# A nanobody against the cell division protein SepF

The target is SepF, a bacterial cell division protein, here from an unclassified member of Candidatus Margulisiibacteriota. The site is a helix face and the loop and strand that follow it. All structures and binding outcomes below come from computation, not experiment.

Target sequence, possibly a single domain: MMENAKAFFGLDLDITGSKQTTRPVAQISIIEPRSFLEAESIASLLLDRTPVLINLAHIDDHEGNRLLEFLAGSLFAIDGEMVRVSKLIYLTSPSSTAINYVEKSQ

Starting nanobody (VHH): DVQLQASGGGSVQAGGSLRLSCVASQNISRFYYLGWYRQVPGSQRERVALIYKDATKYAGSVEGRFTISRDNAKNSIYLQMNNLKPEDSAVYYCRASRGNSYWGQGTQVTVSS

Predicted starting complex, target first:
């Protein structure tokens, strides 16, 4: 009968109490890779829909370029995007729509 | 330092076709991404088509109607647009990227019903 409303009373009702409409704050991971071996972990963050800011200050140019090439392919696969923020700093986003290209006034 | 020159836009009736061209000032084989984007005033610029190496991807709204291609010998990127619809009206921008993004100046496409 209503006894299969069982756990509904004690557990379903208020454990969440979180009909809250509060939006979670988006998080960006900041990574300073030291070698190409970290490429897979960075790609995993992107696959989990986490934007990643990559600082290439602690990786040599050859390894850094390999990493960027790998990530370019990963981002292509998930419809993401990569933008250079400065000489050694790249923003990678799992969604191309999360990056707004501000156009200069014409 | 890389310059992209877009052309081929114009006015066409719905159901028509246009071919956009984008000529680069450098060898396009050096870029990770080659693509076309479009923008309607007041909206964000959206990605329409992308090339990465030999693979292509399209926005769902244009898949099956648009074809991106490149000609490395002519340093050119193309967008063949078939079965055009009024909602395809926008300024179309080509892009080449290897970290830095380089953009064409845009070419207007207007599709009337």
């Amino acid at each position: 009968m209503m006894e299969n409303a069982k756990a509904f009373f004690g557990l379903d009702l208020d454990i969440t109490g979180s009909k809250q409409t509060t939006r979670p704050v988006a998080q960006i991971s900041i990574i300073e890779p030291r070698s190409f071996l970290e490429a897979e972990s960075i790609a995993s963050l992107l696959l989990d829909r986490t934007p990643v800011l990559i600082n290439l200050a602690h990786i040599d140019d050859h390894e850094g370029n390999r990493l960027l090439e790998f990530l370019a392919g990963s981002l292509f696969a998930i419809d993401g995007e990569m933008v250079r923020v400065s000489k050694l700093i790249y923003l990678t986003s799992p969604s191309s729509t999360a990056i707004n290209y501000v156009e200069k006034s014409q | 330092d890389v310059q992209l020159q877009a052309s081929g836009g114009g006015s066409v009736q719905a159901g028509g076709s246009l071919r956009l061209s984008c000529v680069a000032s450098q060898n396009i084989s050096r870029f990770y991404y080659l693509g076309w984007y479009r923008q309607v005033p007041g909206s964000q610029r959206e990605r329409v088509a992308l090339i990465y190496k030999d693979a292509t991807k399209y926005a769902g709204s244009v898949e099956g109607r648009f074809t991106i291609s490149r000609d490395n010998a002519k340093n050119s990127i193309y967008l063949q647009m078939n079965n055009l619809k009024p909602e395809d009206s926008a300024v179309y921008y080509c892009r080449a990227s290897r970290g830095n993004s380089y953009w064409g100046q845009g070419t207007q496409v207007t599709v009337s019903s």

Residues are numbered sequentially along each chain, not by an antibody scheme. Each step makes its swaps in the working design, meaning the best binder so far.

## The helix face around target Ala72 and Phe76

Step 1 is p.Tyr33His/p.Thr56Ile. In CDR1, Tyr33 rests on target Ala72 and hydrogen-bonds to its backbone, while Thr56 in CDR2 only grazes target Phe76. The variant is predicted to bind less tightly than the working design. No reliable pose emerges, so the new contacts are unknown. Histidine may be too short to reach that backbone.

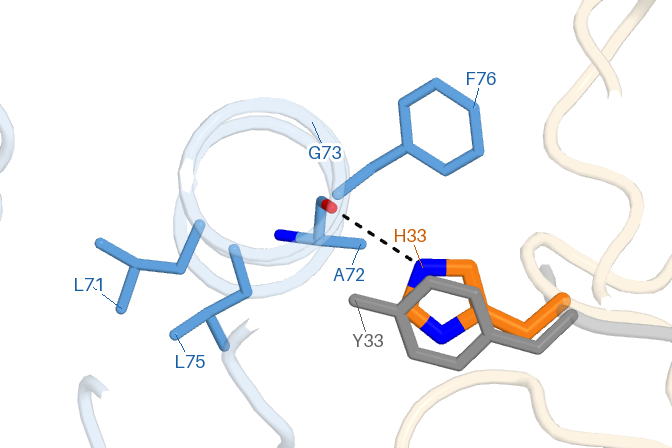
The p.Tyr33His swap near target Ala72 and Phe76, with the old side chain gray, the new one orange and target residues blue. Here and below, any dashes link polar atoms that lie close in one sampled model; a bond that most other predictions lack is treated as absent in the text.

Step 2 is p.Ala55Ser/p.Lys57Gly/p.Gly99Ser. CDR2 residues Ala55 and Lys57 both lie against target Phe76. Lys57 also hydrogen-bonds to the backbone of target Phe76 and Ala77 and forms a salt bridge with target Asp79. Gly99 in CDR3 brushes target Val83, Arg84 and Tyr90. Predicted affinity drops, and the binder's placement is uncertain. Glycine can make none of the lysine's side-chain contacts, a likely cost.

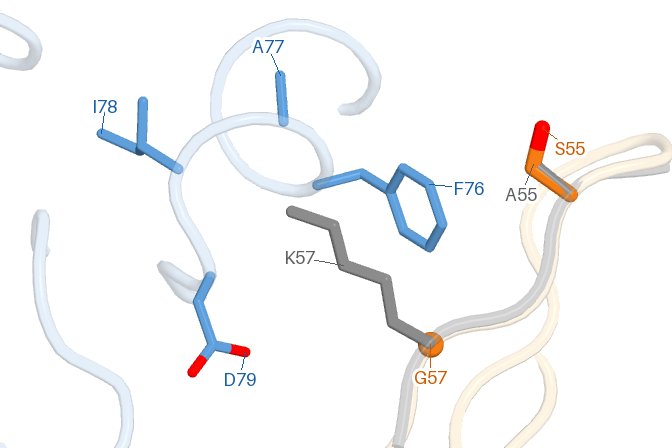
The p.Lys57Gly and p.Ala55Ser swaps beside target Phe76, Ala77 and Asp79.

Step 3 is p.Tyr32Phe/p.Lys57Met. Tyr32 in CDR1 sits against target Glu69, Ala72 and Met82, and Lys57 holds the end of the helix. The bottom line is poorer predicted binding, without a dependable pose. Methionine is about as long as lysine but uncharged, so the missing amine is a plausible cause, though the two swaps cannot be separated.

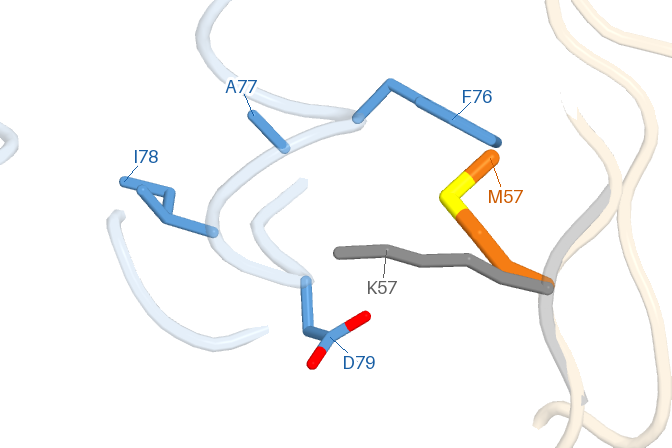
The p.Lys57Met swap near target Phe76 and Asp79, laid onto the working design's pose.

Step 4 is p.Tyr32Lys/p.Thr56Met/p.Lys57Met. It replaces the ring on target Ala72 and Met82, the threonine skimming target Phe76 and the lysine paired with target Asp79. This variant is expected to bind more weakly, and its pose is unresolved. Lysine at 32 might complement target Glu69, but probably covers the nonpolar patch poorly.

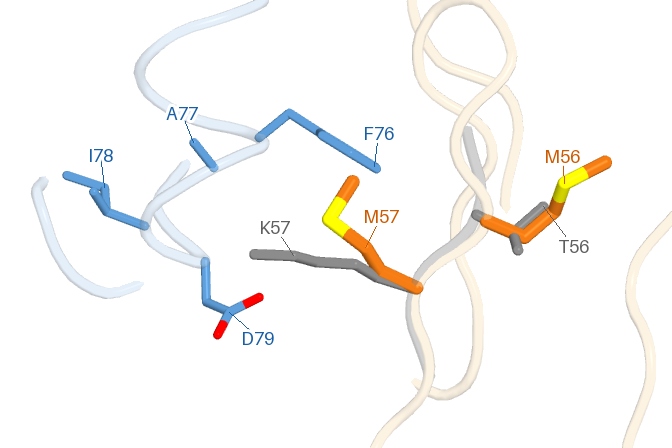
The p.Lys57Met and p.Thr56Met swaps by target Phe76 and Asp79, overlaid on the working design's pose.

Step 5 is p.Leu50Glu/p.Tyr52Phe/p.Lys57Gln, all in CDR2. All three original residues touch target Phe76, and Tyr52 also covers target Ala72 and Gly73. Modelled affinity is diminished, with no trustworthy pose. Glutamate puts a charge beside an aromatic ring and glutamine cannot form a salt bridge, so either could outweigh the modest change at 52.

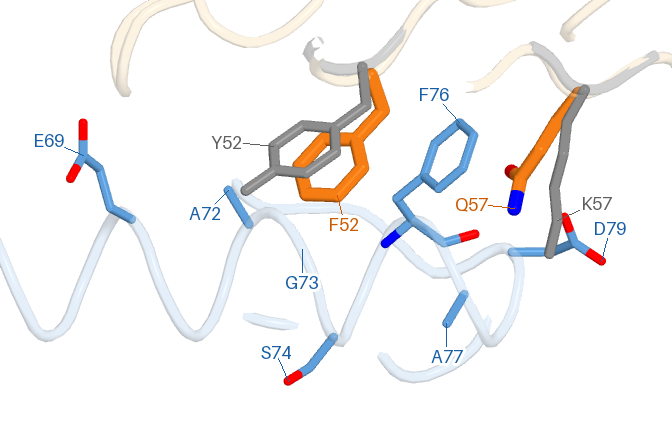
The p.Tyr52Phe and p.Lys57Gln swaps along target Ala72, Phe76 and Asp79, laid onto the working design's pose.

Step 6 is p.Ile51Thr/p.Tyr52Val/p.Gly99Lys. Ile51 has no steady contact with the target, Tyr52 lies across its helix, and Gly99 skims its strands. The prediction is poorer binding and no clear placement. Target Ala72 and Gly73 leave a flat surface that a ring can cover and valine probably cannot.

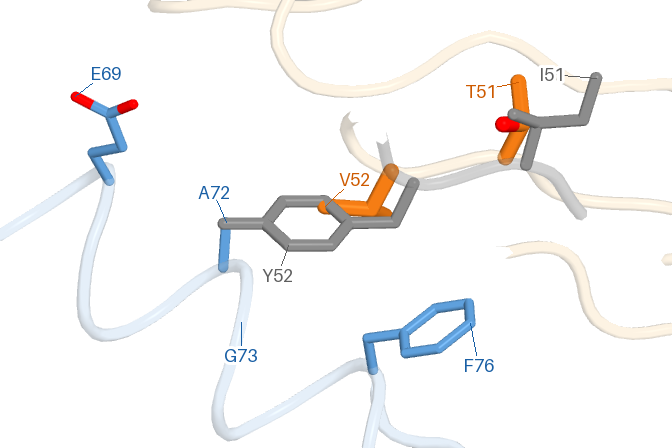
The p.Tyr52Val and p.Ile51Thr swaps near target Ala72, Gly73 and Phe76.

## The helix and its neighboring strand

Step 7 is p.Tyr33Gly/p.Gly99Tyr. Tyr33 bonds to the backbone of target Ala72, and Gly99 has only glancing contact around target Arg84. The variant is predicted to hold the target less tightly, and no firm pose is found. Deleting the side chain at 33 removes both packing and a hydrogen bond, which could mask any effect at 99.

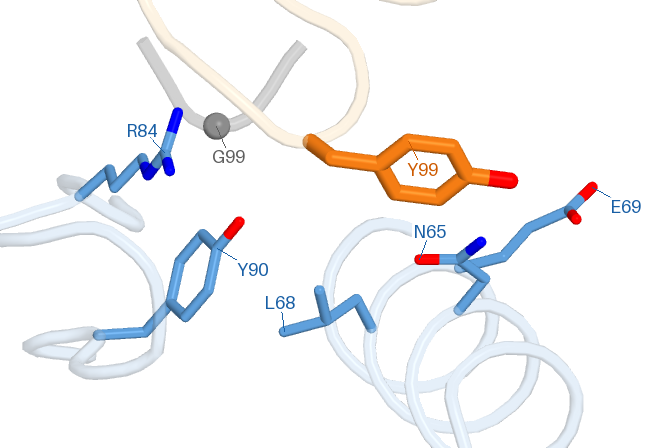
The p.Gly99Tyr swap among target Asn65, Leu68, Arg84 and Tyr90.

Step 8 is p.Tyr52Glu/p.Arg95Lys. Tyr52 covers target Ala72, Gly73 and Phe76, while Arg95 in CDR3 forms a salt bridge with target Glu81. Computed affinity falls, and the pose is in doubt. Lysine keeps the charge at 95, whereas glutamate seems ill suited to a nonpolar patch near target Glu69.

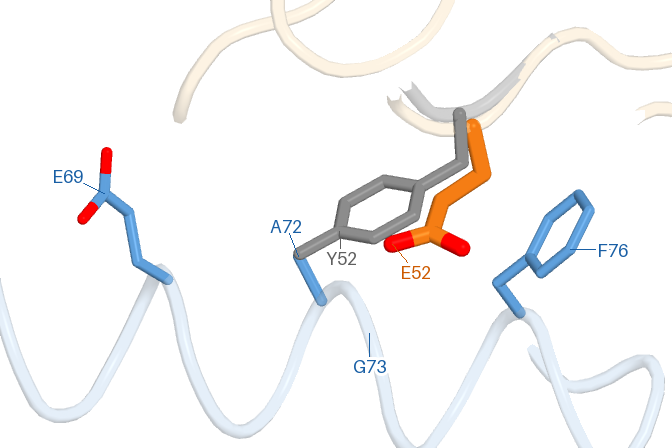
The p.Tyr52Glu swap facing target Glu69, Ala72 and Phe76, overlaid on the working design's pose.

Step 9 is p.Tyr32His/p.Tyr33Asn. Both tyrosines contact target Ala72, with Tyr32 extending to target Glu69 and Met82. The net result is weaker predicted binding, with no credible pose. Smaller, more polar side chains presumably leave the helix less well covered.

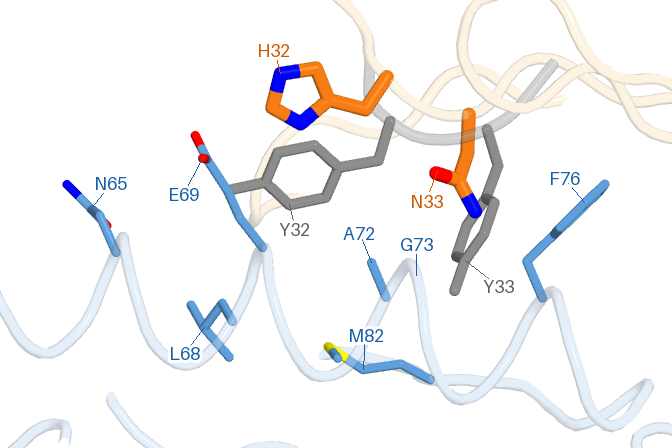
The p.Tyr32His and p.Tyr33Asn swaps over target Glu69, Ala72 and Met82.

Step 10 is p.Leu50Val/p.Lys57Val. Both original residues flank target Phe76, and Lys57 reaches on to target Asp79. Looser binding is predicted, and the complex cannot be placed reliably. Valine stays hydrophobic at 50 but has less reach, and at 57 it offers neither charge nor a hydrogen-bond donor.

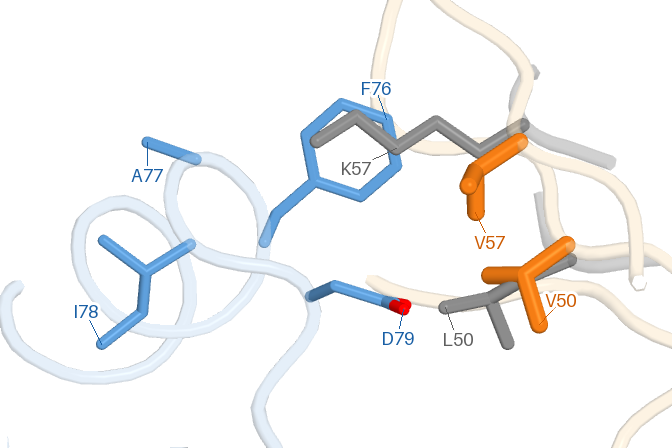
The p.Lys57Val and p.Leu50Val swaps around target Phe76 and Asp79.

Step 11 is p.Tyr52Asp/p.Ala55Pro, changing two residues that press on target Phe76. Expected affinity declines, without a settled pose. Aspartate likely shares the drawbacks of glutamate at 52, and proline may distort the CDR2 turn.

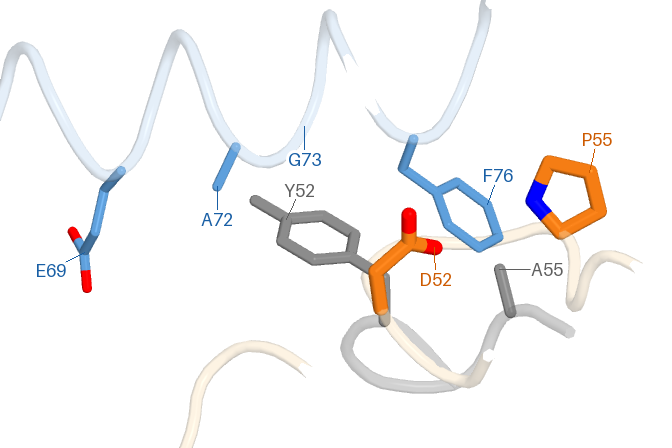
The p.Tyr52Asp and p.Ala55Pro swaps near target Gly73 and Phe76, laid onto the working design's pose.

Step 12 is p.Tyr32Lys/p.Ala55Val/p.Arg95Val. Tyr32 contacts target Glu69, Ala72 and Met82, Ala55 meets target Phe76, and Arg95 pairs with target Glu81. Predicted binding is poorer, and the pose remains undefined. Losing a ring and a salt bridge together could explain this. After twelve steps, the starting nanobody is still the working design.

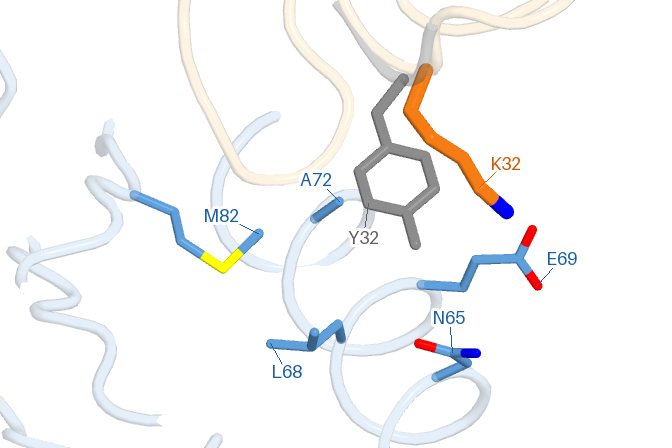
The p.Tyr32Lys swap beside target Glu69, Ala72 and Met82, overlaid on the working design's pose.

## CDR3 at target Arg84 and CDR2 at target Asp79

Step 13 is p.Gly99Tyr/p.Asn100Asp. Gly99 hardly meets the target, while binder Asn100 lies against target Arg84 and hydrogen-bonds to it. The variant is predicted to bind far more tightly and becomes the working design.

Tyr99 now rests on target Asn65 and Leu68, and Asp100 keeps the packing on target Arg84 while forming a salt bridge with it. Elsewhere, binder Tyr32 gains a hydrogen bond to target Glu69, and framework Arg47 switches its salt bridge from target Asp79 to Glu81. Aspartate adds a complementary charge with almost no change of shape, a likely benefit, although this step cannot divide the credit between the swaps.

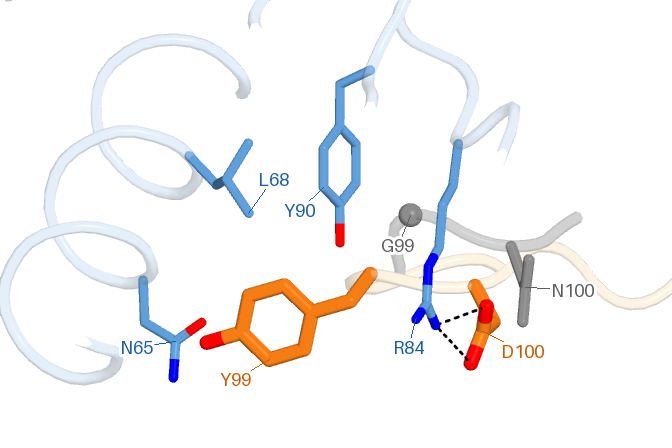
The p.Gly99Tyr and p.Asn100Asp swaps with target Asn65, Leu68, Arg84 and Tyr90.

Step 14 is p.Tyr32Val/p.Lys57Ser. Tyr32 touches and hydrogen-bonds to target Glu69, and Lys57 ties together target Phe76, Ala77 and Asp79. Predicted affinity is lower than the working design's. Val32 only brushes target Glu69 and Ala72. Ser57 still touches target Phe76 but loses the backbone hydrogen bonds and the salt bridge. Binder Arg47 pairs with target Asp79 again, apparently too little to offset two shortened side chains.

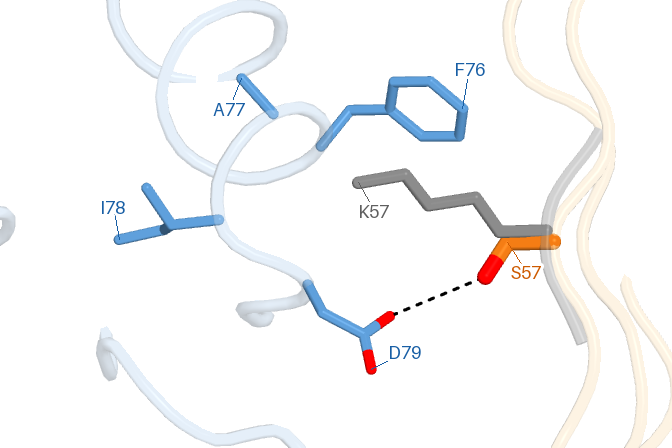
The p.Lys57Ser swap next to target Phe76, Ala77 and Asp79.

Step 15 is p.Ala55Met/p.Thr56Ile/p.Lys57Met. Ala55 and Lys57 lean on target Phe76, Thr56 grazes it, and Lys57 adds its polar bonds. The bottom line is much poorer predicted binding, with no believable pose. Extra hydrophobic bulk does not seem to replace the lysine's amine, and may crowd the ring.

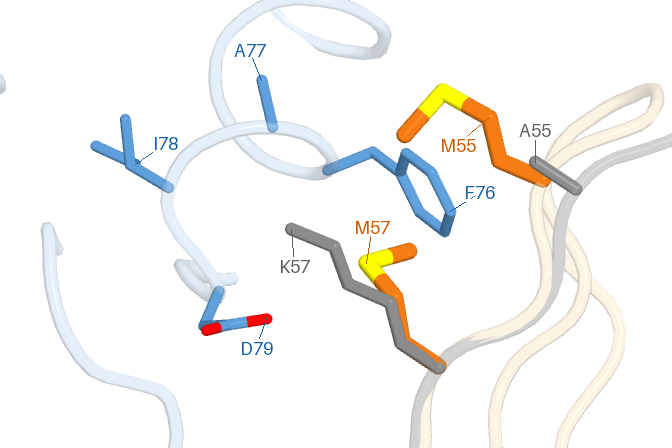
The p.Lys57Met and p.Ala55Met swaps around target Phe76 and Asp79, laid onto the working design's pose.

Step 16 is p.Lys57Trp/p.Tyr99Phe/p.Asp100Arg. Lys57 pairs with target Asp79, Tyr99 lies on target Asn65 and Leu68, and Asp100 pairs with target Arg84. This variant is expected to bind far less tightly, and its placement is unreliable. Neither salt bridge can survive, and arginine at 100 would probably repel target Arg84.

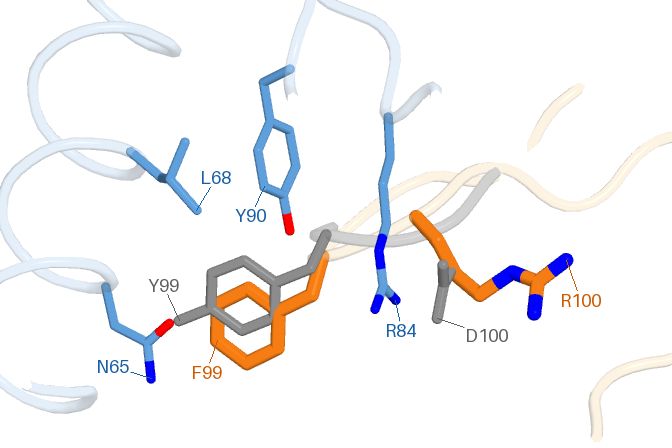
The p.Tyr99Phe and p.Asp100Arg swaps near target Leu68 and Arg84, overlaid on the working design's pose.

## The helix around target Leu68 and Glu69

Step 17 is p.Tyr32Phe/p.Tyr52Phe/p.Tyr99Gly. Tyr32 contacts and hydrogen-bonds to target Glu69, Tyr52 covers target Ala72, Gly73 and Phe76, and Tyr99 meets target Asn65 and Leu68. Predicted affinity improves greatly, making this the working design.

The pose shifts. Phe32 spreads over target Leu68, Glu69, Ala72 and Met82, Phe52 keeps the tyrosine's contacts, and the restored Gly99 makes a backbone-to-backbone hydrogen bond with target Arg84. Binder Tyr33 now reaches target Phe76, Lys53 meets target Glu69, and Arg47 regains its salt bridge with target Asp79. Three framework contacts disappear: binder Tyr37 with target Glu81, Gln44 with target Asn100, and Arg47 with the backbone of target Gly80.

Plain rings may settle more closely on the nonpolar surface while glycine lets CDR3 approach the strand, but no swap is isolated. Both phenylalanines appeared in variants predicted to be weaker, in steps 3 and 5, which also lacked Lys57 and Asp100.

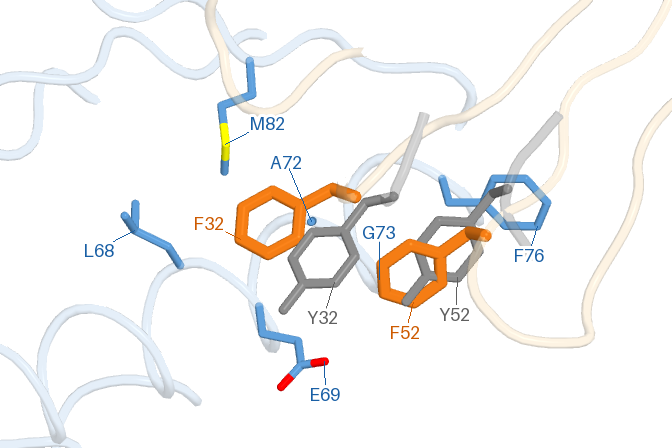
The p.Tyr52Phe and p.Tyr32Phe swaps over target Leu68, Ala72, Phe76 and Met82.

Step 18 is p.Phe32Gln/p.Ile51Asn. Phe32 covers target Leu68, Glu69, Ala72 and Met82, whereas Ile51 just skims target Phe76. The prediction is much poorer binding, with no dependable pose. Glutamine is probably a poor match for this largely hydrophobic patch, and asparagine at 51 may unsettle the nanobody's own packing.

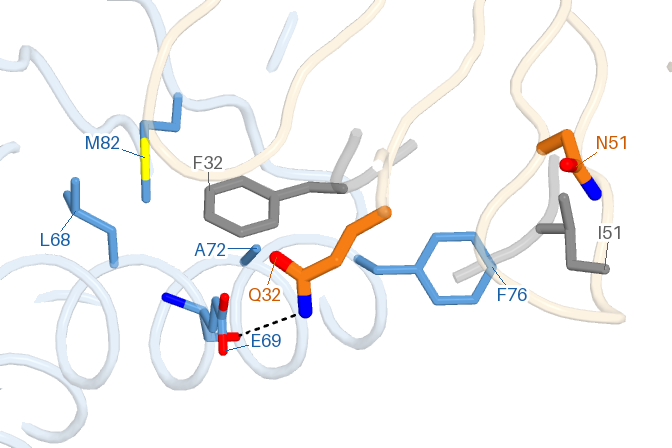
The p.Phe32Gln and p.Ile51Asn swaps near target Leu68, Ala72, Phe76 and Met82.

## The whole interface

The best design overall comes from step 17 and differs from the start by p.Tyr32Phe/p.Tyr52Phe/p.Asn100Asp. It is predicted to bind far better than the starting nanobody, and its interface is modelled with confidence.

Final sequence: DVQLQASGGGSVQAGGSLRLSCVASQNISRFFYLGWYRQVPGSQRERVALIFKDATKYAGSVEGRFTISRDNAKNSIYLQMNNLKPEDSAVYYCRASRGDSYWGQGTQVTVSS

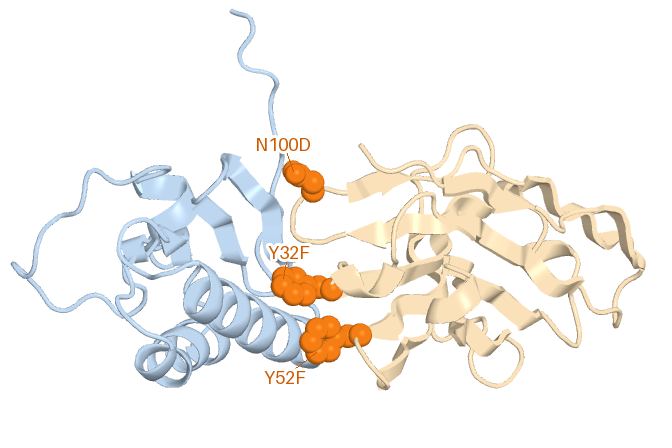
The final complex, with the target pale blue, the binder pale orange and the side chains that differ from the start as orange spheres.

The predictions favor aromatic cover for the helix face. Binder Phe32 takes the patch of target Leu68, Ala72 and Met82, Phe52 lies over target Ala72, Gly73 and Phe76, and Tyr33 bonds to the backbone of target Ala72. Binder Leu50 and a small Ala55 complete the surround of target Phe76.

Around this center they favor matched charges: binder Lys57 and Arg47 for target Asp79, Lys53 for target Glu69, and Asp100 for target Arg84. Binder Gly99 adds its backbone bond to target Arg84, and Arg98 hydrogen-bonds to target Asn65. Position 99 also accommodates tyrosine, and positions 47, 53 and 98 are never varied.

Since every step combines swaps, the warnings rest on recurring patterns. Each variant that replaces Lys57 or Tyr33, or puts a small, polar or charged residue in place of the ring at 32 or 52, is predicted to bind worse. The predictions favor avoiding those changes and, on thinner evidence, keeping positive charge away from target Arg84.